# Shaping a nanobody against a BclA C-terminal domain

The starting design is a nanobody that sits against a BclA C-terminal domain-containing protein from the Terrabacteria group, using its three binding loops (CDRs) and part of its framework. All structures and binding effects here are computed predictions, and none was measured.

Target sequence: MPPDNAATVAPGTDVDFPQDGPTSGAAIVRTGPSTFNLSAIGTYQVLFQVSVSEAGQLVLTLDSGAGAVEQSYTVVGRATGTSQIVGMALVQTTVINSILTVRNPASESTALTITPLAGGTEPVSAHLVIMQIA

Starting nanobody: EVQLVESGGGLVQPGRSLTLSCAASGFTGTFETMTWYRQAPGKQRELVAFIWGERTYYADSVKGRFTISRDNAKNSIYLQMNSLRPEDTALYYCAARDPRGSRGKDPTFYWGQGTQVTVSS

The predicted pose of the binder on its target:
């Protein structure tokens, strides 16, 4: 995803997805580098793949208007560095226009370094797929 | 520290125009995204428009009638609202996101107090 996110993702901060992918309709609107508006109340399938240098974890957050809340059942990670963290989860919204992010959990002590090439010549770093299923 | 102040709301007749302003203070950088939301009485908050760098977005209900713009020198955004309809009546909120947070805080959305727009004959 050129240009790739070259910054580190500190604990309690969100992964940037710098480039848009294909979209359909207005149900899911990217509102910034790391933020996605989920227009309708519903159930959303979320998949992400993030190349990082460090061992660590990522979690989905949902902000329903009173601040972002880590969805603890969505935490995924790996115990070894220099690979990808891949997550897949369903999230349920209870209000319209909830904001979704992918976050380095606030309880972690290690910042995650996004690896823009991941050993190749084509830019890779972060992918996010969101689909409303109900 | 960071404050967003909306202005420009009021009572107008259908078909008329208004320009809303949102000025940010207490922040020395540039916000990534600045957004207008609105909330009518008894309704949930609705995303109206945002500006993120050179990119703009408009909800279908306002597309073609509203225009968002940004003045980085004044750290301000504007919402030009043309051809106003009674269904545009709402409290309009400005929001901005600081992805790095204030010192000692996680990423934060800052919200203004809102400016009332009432479209009525």
């Amino acid at each position: 995803m050129p240009p790739d996110n070259a910054a580190t993702v500190a604990p309690g901060t969100d992964v940037d997805f710098p480039q848009d992918g294909p979209t359909s309709g207005a149900a899911i609107v990217r509102t910034g580098p790391s933020t996605f508006n989920l227009s309708a109340i519903g159930t959303y399938q979320v998949l992400f793949q993030v190349s990082v240098s460090e061992a660590g974890q990522l979690v989905l957050t949902l902000d329903s208007g009173a601040g972002a809340v880590e969805q603890s059942y969505t935490v995924v990670g790996r115990a070894t560095g220099t690979s990808q963290i891949v997550g897949m989860a369903l999230v349920q919204t209870t209000v319209i226009n909830s904001i979704l992010t992918v976050r380095n959990p606030a309880s972690e002590s290690t910042a995650l370094t996004i690896t823009p090439l991941a050993g190749g010549t084509e830019p890779v770093s972060a992918h996010l797929v969101i689909m409303q299923i109900a | 520290e960071v404050q967003l102040v909306e202005s420009g709301g009021g009572l107008v007749q259908p078909g008329r125009s208004l320009t809303l302003s949102c000025a940010a203070s207490g922040f020395t950088g540039t916000f990534e995204t600045m957004t207008w939301y609105r909330q009518a009485p008894g309704k949930q908050r609705e995303l109206v428009a945002f500006i993120w760098g050179e990119r703009t977005y408009y909800a279908d209900s306002v597309k073609g009638r509203f225009t968002i713009s940004r003045d980085n020198a004044k750290n301000s955004i504007y919402l030009q609202m043309n051809s106003l309809r009674p269904e545009d009546t709402a409290l309009y909120y400005c929001a901005a996101r600081d992805p790095r947070g204030s010192r000692g805080k996680d990423p934060t959305f800052y919200w203004g107090q809102g400016t009332q727009v009432t479209v009525s004959s």

Numbering runs sequentially along each chain, without an antibody scheme. Residues belong to the nanobody unless marked as the target's.

CDR1 and CDR2 gather around the target's Val29 to Pro33, where a strand runs into a loop. Framework residues meet target Asn37, Ile96 and Asn97, while CDR3 reaches target Gly12 to Asp14 and Ile99. Each mutant is compared with the reference, the best design so far.

## CDR3 and its CDR2 partners

Q: Arg55 forms a salt bridge with target Asp20, Arg97 forms another with target Asp14, and Asp106 touches target Gly12. Is binding unaffected by tyrosine in place of Arg55, glycine in place of Arg97 and tyrosine in place of Asp106?

A: No, predicted binding drops, and no reliable pose emerges. Losing both salt bridges is a plausible cause, though the changes cannot be separated.

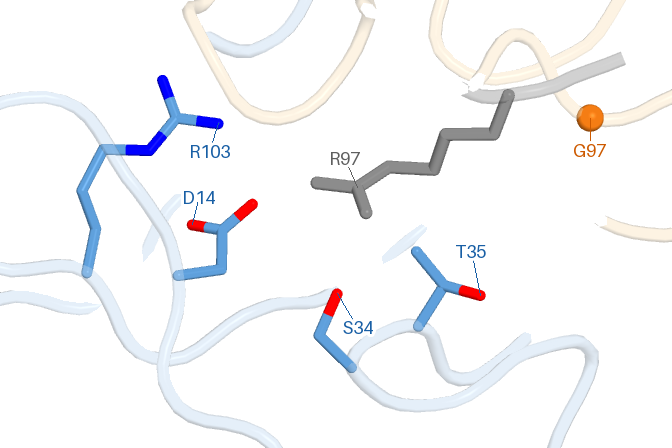
Glycine in place of Arg97 near target Asp14, Ser34 and Thr35, with the old side chain gray, the new residue orange and the target blue. The close-ups each come from a single predicted structure, whose polar contacts are dashed; the text follows the consensus of the predictions, so the two can differ.

Q: Trp52 lies against target Arg30, Gly32 and Pro33, while Asp106 and Pro107 touch target Gly12 and Thr13. What is the verdict on glutamate in place of Trp52, glutamine in place of Asp106 and phenylalanine in place of Pro107?

A: Detrimental, by prediction. The mutant's placement is uncertain, but glutamate may be a poor substitute for a broad ring covering the target loop.

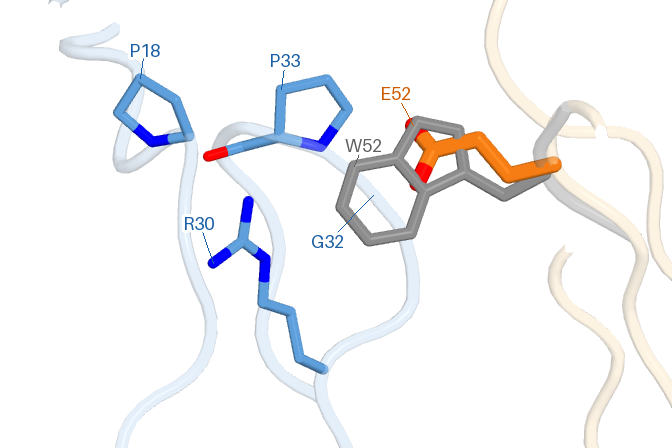
Glutamate in place of Trp52, overlaid on the reference pose beside target Arg30, Gly32 and Pro33.

Q: Which way does binding move with just histidine in place of Asp106, which touches target Gly12?

A: Upward in the model, and this mutant becomes the reference. His106 rests against target Ala106, and Pro107 gains contact with target Arg103. The ring may help this part of CDR3 fit more closely.

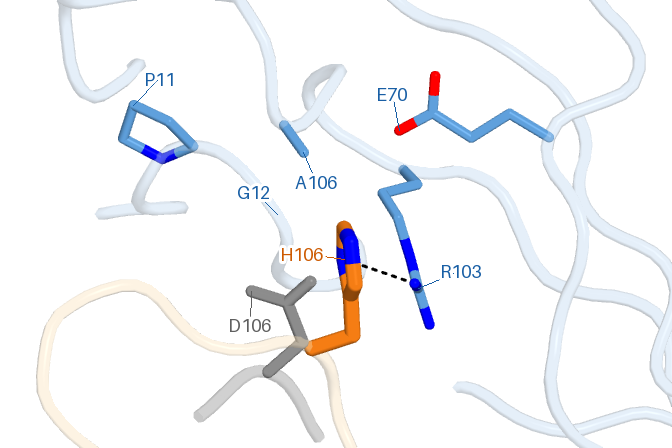
Histidine in place of Asp106, near target Gly12, Arg103 and Ala106.

Q: Arg97 bonds to target Asp14 and Ser34, Pro107 touches target Thr13 and Arg103, and Phe109 grazes target Asp63 and Ile99. Does binding stay level with tyrosine in place of Arg97, serine in place of Pro107 and leucine in place of Phe109?

A: Yes, predicted binding is essentially unaffected, so the reference stays. Tyr97 hydrogen-bonds to target Asp14 and Ser34, Ser107 bonds to target Gly12, Asp14 and Arg103, and Leu109 meets target Ile99. These gains may only offset the lost salt bridge and proline.

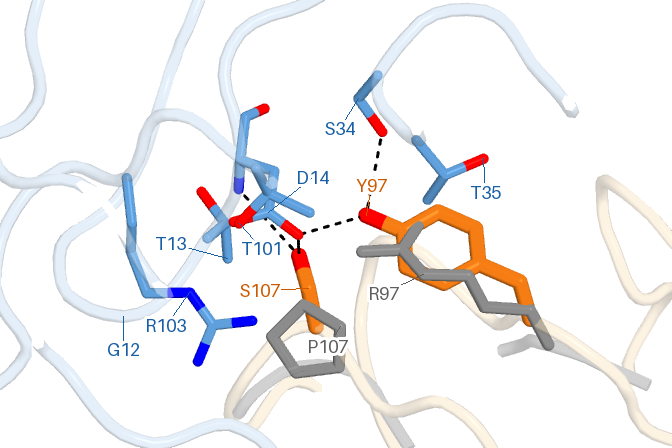
Tyrosine in place of Arg97 and serine in place of Pro107, near target Gly12, Asp14, Ser34 and Arg103.

## Around the target's Val29 to Pro33

Q: Arg55 pairs with target Asp20, Tyr57 covers target Val29, and Lys105 brushes target Gly12. What is the verdict on lysine in place of Arg55, asparagine in place of Tyr57 and arginine in place of Lys105?

A: Strongly detrimental in the prediction. Lys55 hardly reaches target Asp20, Asn57 makes no lasting contact, and Arg105 remains peripheral. The lost salt bridge and ring packing probably explain the fall, even though position 55 stays positive.

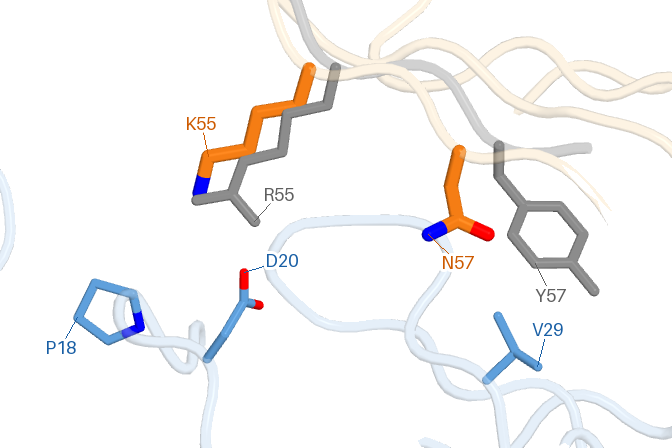
Lysine in place of Arg55 and asparagine in place of Tyr57, near target Pro18, Asp20 and Val29.

Q: Thr33 hydrogen-bonds to the backbone of target Thr31, Arg55 pairs with target Asp20, and Gly104 has no stable partner. Where does binding go with asparagine in place of Thr33, threonine in place of Arg55 and leucine in place of Gly104?

A: Sharply downward, as computed, with no dependable pose. Threonine cannot keep the salt bridge, which may be part of the cost.

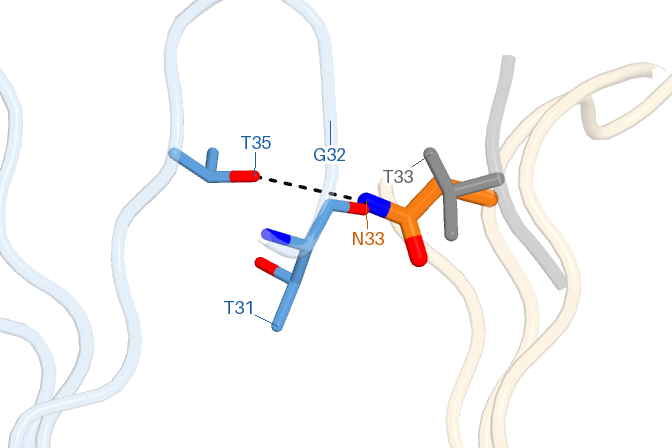
Asparagine in place of Thr33, near target Thr31, Gly32 and Thr35.

Q: Is binding unaffected by serine alone in place of Thr33, the backbone partner of target Thr31?

A: No, it is predicted to drop. Ser33 only skims target Thr31, and the hydrogen bond disappears. With these neighbours, threonine's methyl group may help aim the hydroxyl.

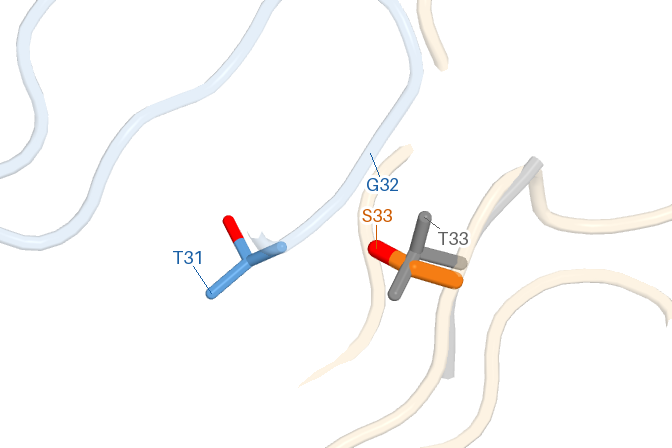
Serine in place of Thr33, beside target Thr31 and Gly32.

Q: Phe50 rests on target Val29 and Thr31, Trp52 covers target Arg30, Gly32 and Pro33, and Arg100 grazes target Thr13. What is the verdict on tryptophan in place of Phe50, tyrosine in place of Trp52 and lysine in place of Arg100?

A: Very detrimental to modelled binding, and the pose is unresolved. A larger ring at position 50 might crowd the target strand, but no single change can be blamed.

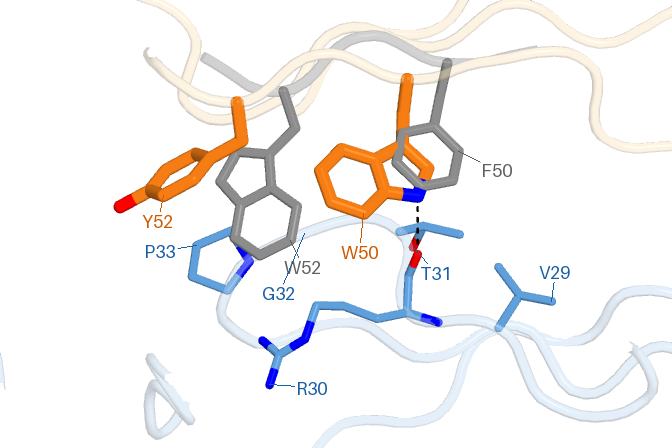
Tryptophan in place of Phe50 and tyrosine in place of Trp52, along target Val29 to Pro33.

## The target loops from Gly12 to Asp20 and their neighbours

Q: Trp52 covers the target loop at Pro33, Arg97 pairs with target Asp14, and His106 touches target Ala106. Which way does binding move with tyrosine in place of each of Trp52, Arg97 and His106?

A: Far downward in the prediction. No trustworthy pose shows why, though disturbing CDR2 and CDR3 contacts together may leave too little support.

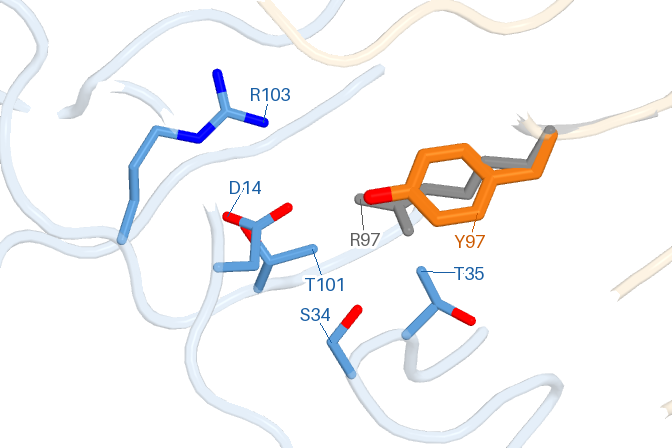
Tyrosine in place of Arg97, overlaid on the reference pose near target Asp14, Ser34 and Arg103.

Q: Glu32 touches target Pro33 and lies near target Asp16, Arg97 pairs with target Asp14, and Asp98 has no regular contact. Does binding hold steady with aspartate in place of Glu32, tyrosine in place of Arg97 and serine in place of Asp98?

A: No, computed binding falls steeply, and no clear pose is found. Tyr97 is tolerated alongside Ser107 and Leu109, so the accompanying changes probably matter.

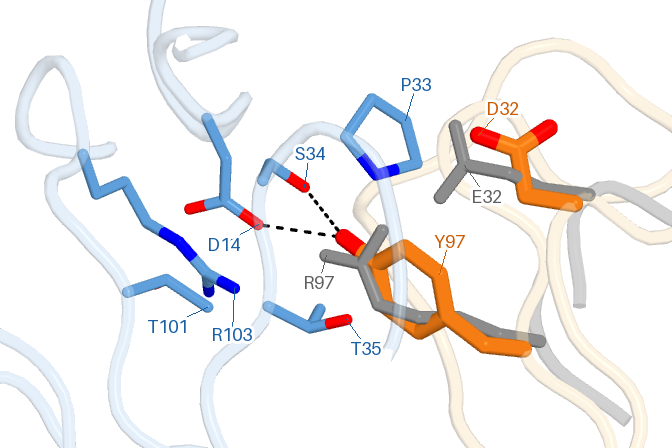
Tyrosine in place of Arg97 and aspartate in place of Glu32, near target Asp14, Pro33 and Ser34.

Q: Arg55 and Tyr57 engage target Asp20 and Val29, while Gly104 has no steady partner. What is the verdict on tyrosine in place of Arg55, phenylalanine in place of Tyr57 and alanine in place of Gly104?

A: Heavily detrimental, the model predicts, with uncertain placement. Another setback involving Arg55 suggests that its salt bridge matters, without isolating it.

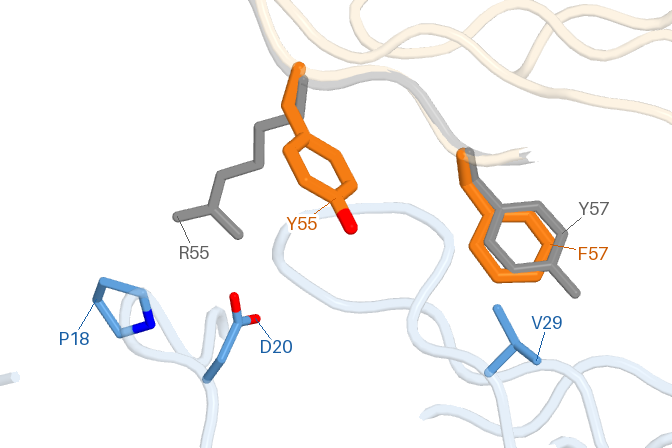
Tyrosine in place of Arg55 and phenylalanine in place of Tyr57, overlaid on the reference pose near target Asp20 and Val29.

Q: Pro107 lies against target Thr13 and Arg103. Where does binding go with only serine in place of Pro107?

A: Downward, by prediction. Ser107 makes a backbone-to-backbone hydrogen bond with target Gly12 and also bonds to target Asp14. These apparently fail to repay proline's packing and stiffness, a cost that the other changes may mask in the earlier Ser107 mutant.

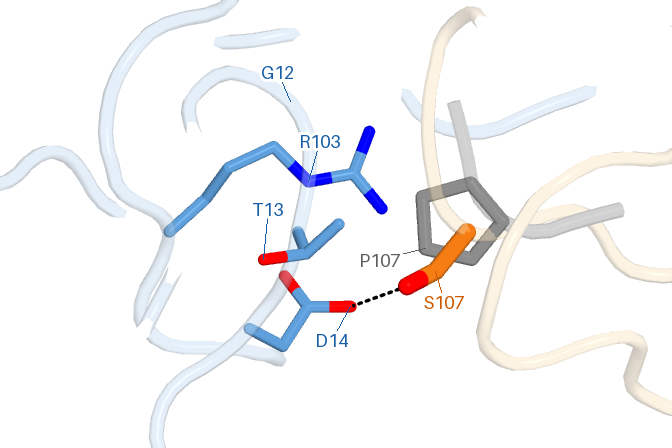
Serine in place of Pro107, near target Gly12, Thr13, Asp14 and Arg103.

## Target Thr31 and the adjoining strands

Q: Thr33 bonds to target Thr31, Phe50 rests on target Val29 and Thr31, and Phe109 skims target Asp63 and Ile99. Is binding unaffected by serine in place of Thr33, asparagine in place of Phe50 and arginine in place of Phe109?

A: No, predicted binding rises, and all three changes join His106 in the new reference. The pose shifts, and both Ser33 and Asn50 hydrogen-bond to the backbone of target Thr31. Arg109 bonds to the backbone of target Asn97 and lies along target Ile99. Framework Tyr37 gains a bond to target Asn37 and Leu47 reaches target Val29, while Pro107 leaves target Thr13.

Polar side chains seem to suit these available backbone groups. Since Ser33 alone is unfavorable, its effect probably depends on its neighbours.

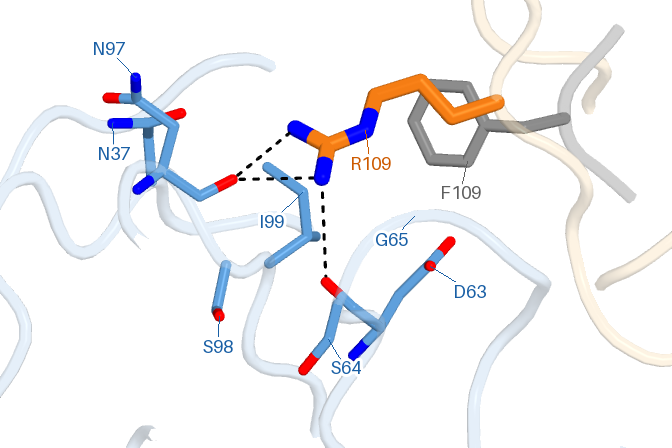
Arginine in place of Phe109, near target Asn37, Asp63, Asn97 and Ile99.

Q: Trp52 now covers target Arg30 to Pro33. Arg97 pairs with target Asp14 but sits near the positive target Arg103, to which His106 hydrogen-bonds. What is the verdict on tyrosine in place of Trp52, glutamate in place of Arg97 and aspartate in place of His106?

A: Beneficial in the prediction, making this mutant the reference. The pose shifts again. Tyr52 keeps the ring packing and adds a hydrogen bond to target Arg30, while Glu97 bonds to target Thr31 and Thr35. Asp106 only brushes target Gly67 and Ala68, but Thr108 now engages target Asp63 and Ile99.

New bonds and relief of charge repulsion may outweigh the lost salt bridge, although no change earns the credit alone. Tyr52 also appears in much poorer mutants, so context seems important.

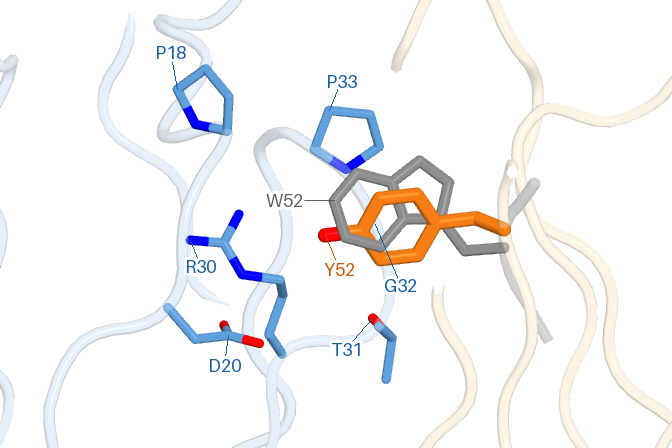
Tyrosine in place of Trp52, beside target Arg30 to Pro33.

Q: Tyr52 bonds to target Arg30, Tyr57 covers target Val29, and Glu97 bonds to target Thr31 and Thr35. Which way does binding move with asparagine in place of Tyr52, phenylalanine in place of Tyr57 and aspartate in place of Glu97?

A: Steeply downward, as modelled, without a reliable pose. Asparagine lacks the ring and aspartate has less reach than glutamate, and either could contribute.

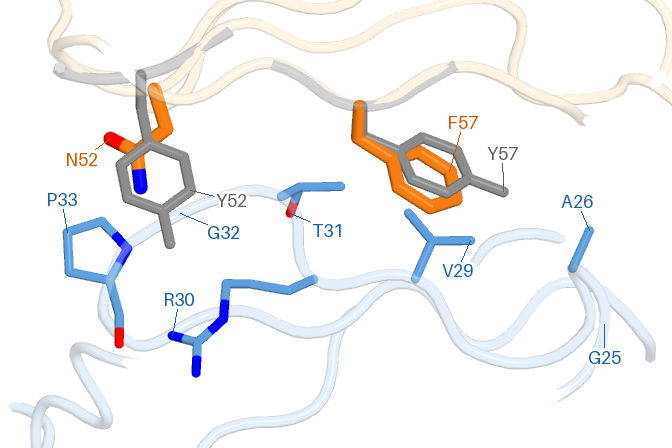
Asparagine in place of Tyr52 and phenylalanine in place of Tyr57, overlaid on the reference pose along target Val29 to Pro33.

Q: Tyr57 meets target Val29, Glu97 holds target Thr31 and Thr35, and Thr108 bonds to target Asp63. Does binding stay level with asparagine in place of Tyr57, threonine in place of Glu97 and valine in place of Thr108?

A: No, a large drop is predicted, and the reference stays. The pose is uncertain, but losing a ring, a long acidic side chain and a hydroxyl could weaken separate patches at once.

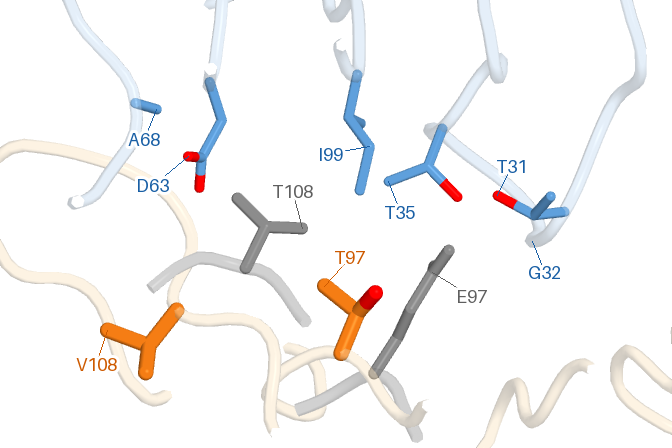
Threonine in place of Glu97 and valine in place of Thr108, overlaid on the reference pose near target Thr31, Thr35, Asp63 and Ile99.

## The whole interface

The best design carries Ser33, Asn50, Tyr52, Glu97 and Arg109, with position 106 back at its original aspartate. It is predicted to bind far better than the start, and its interface is modelled with confidence.

Final nanobody: EVQLVESGGGLVQPGRSLTLSCAASGFTGTFESMTWYRQAPGKQRELVANIYGERTYYADSVKGRFTISRDNAKNSIYLQMNSLRPEDTALYYCAAEDPRGSRGKDPTRYWGQGTQVTVSS

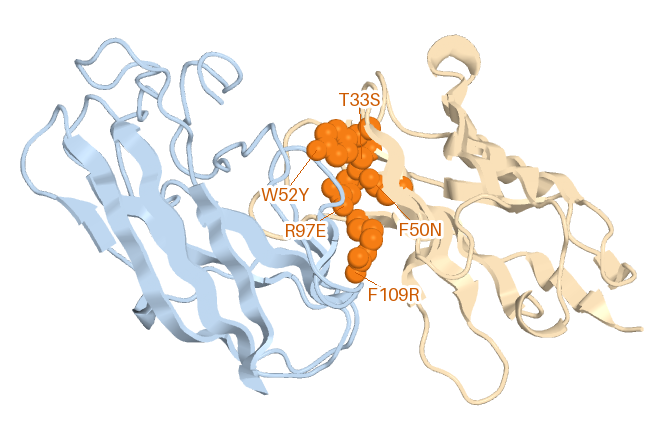
The final complex, with the target pale blue, the nanobody pale orange and side chains that differ from the start as orange spheres.

The predictions favor a polar cluster around target Thr31: serine at 33 and asparagine at 50 for its backbone, and glutamate at 97, which also reaches target Thr35. Beside it they favor aromatic rings, with Tyr52 over target Arg30 to Pro33 and Tyr57 on target Val29, plus Arg55 to pair with target Asp20. On the adjoining strands, Thr108 bonds to target Asp63 and Arg109 to target Asn37 and Asn97. Both lean on target Ile99, while framework Tyr37, Gln44, Arg45 and Leu47 extend the contact surface.

The predictions argue against replacing Arg55, removing the rings at 52 or 57, or shortening Glu97, although that evidence comes from combined changes. They also favor keeping compatible changes together, because a side chain that helps form a good interface in one setting can be costly in another.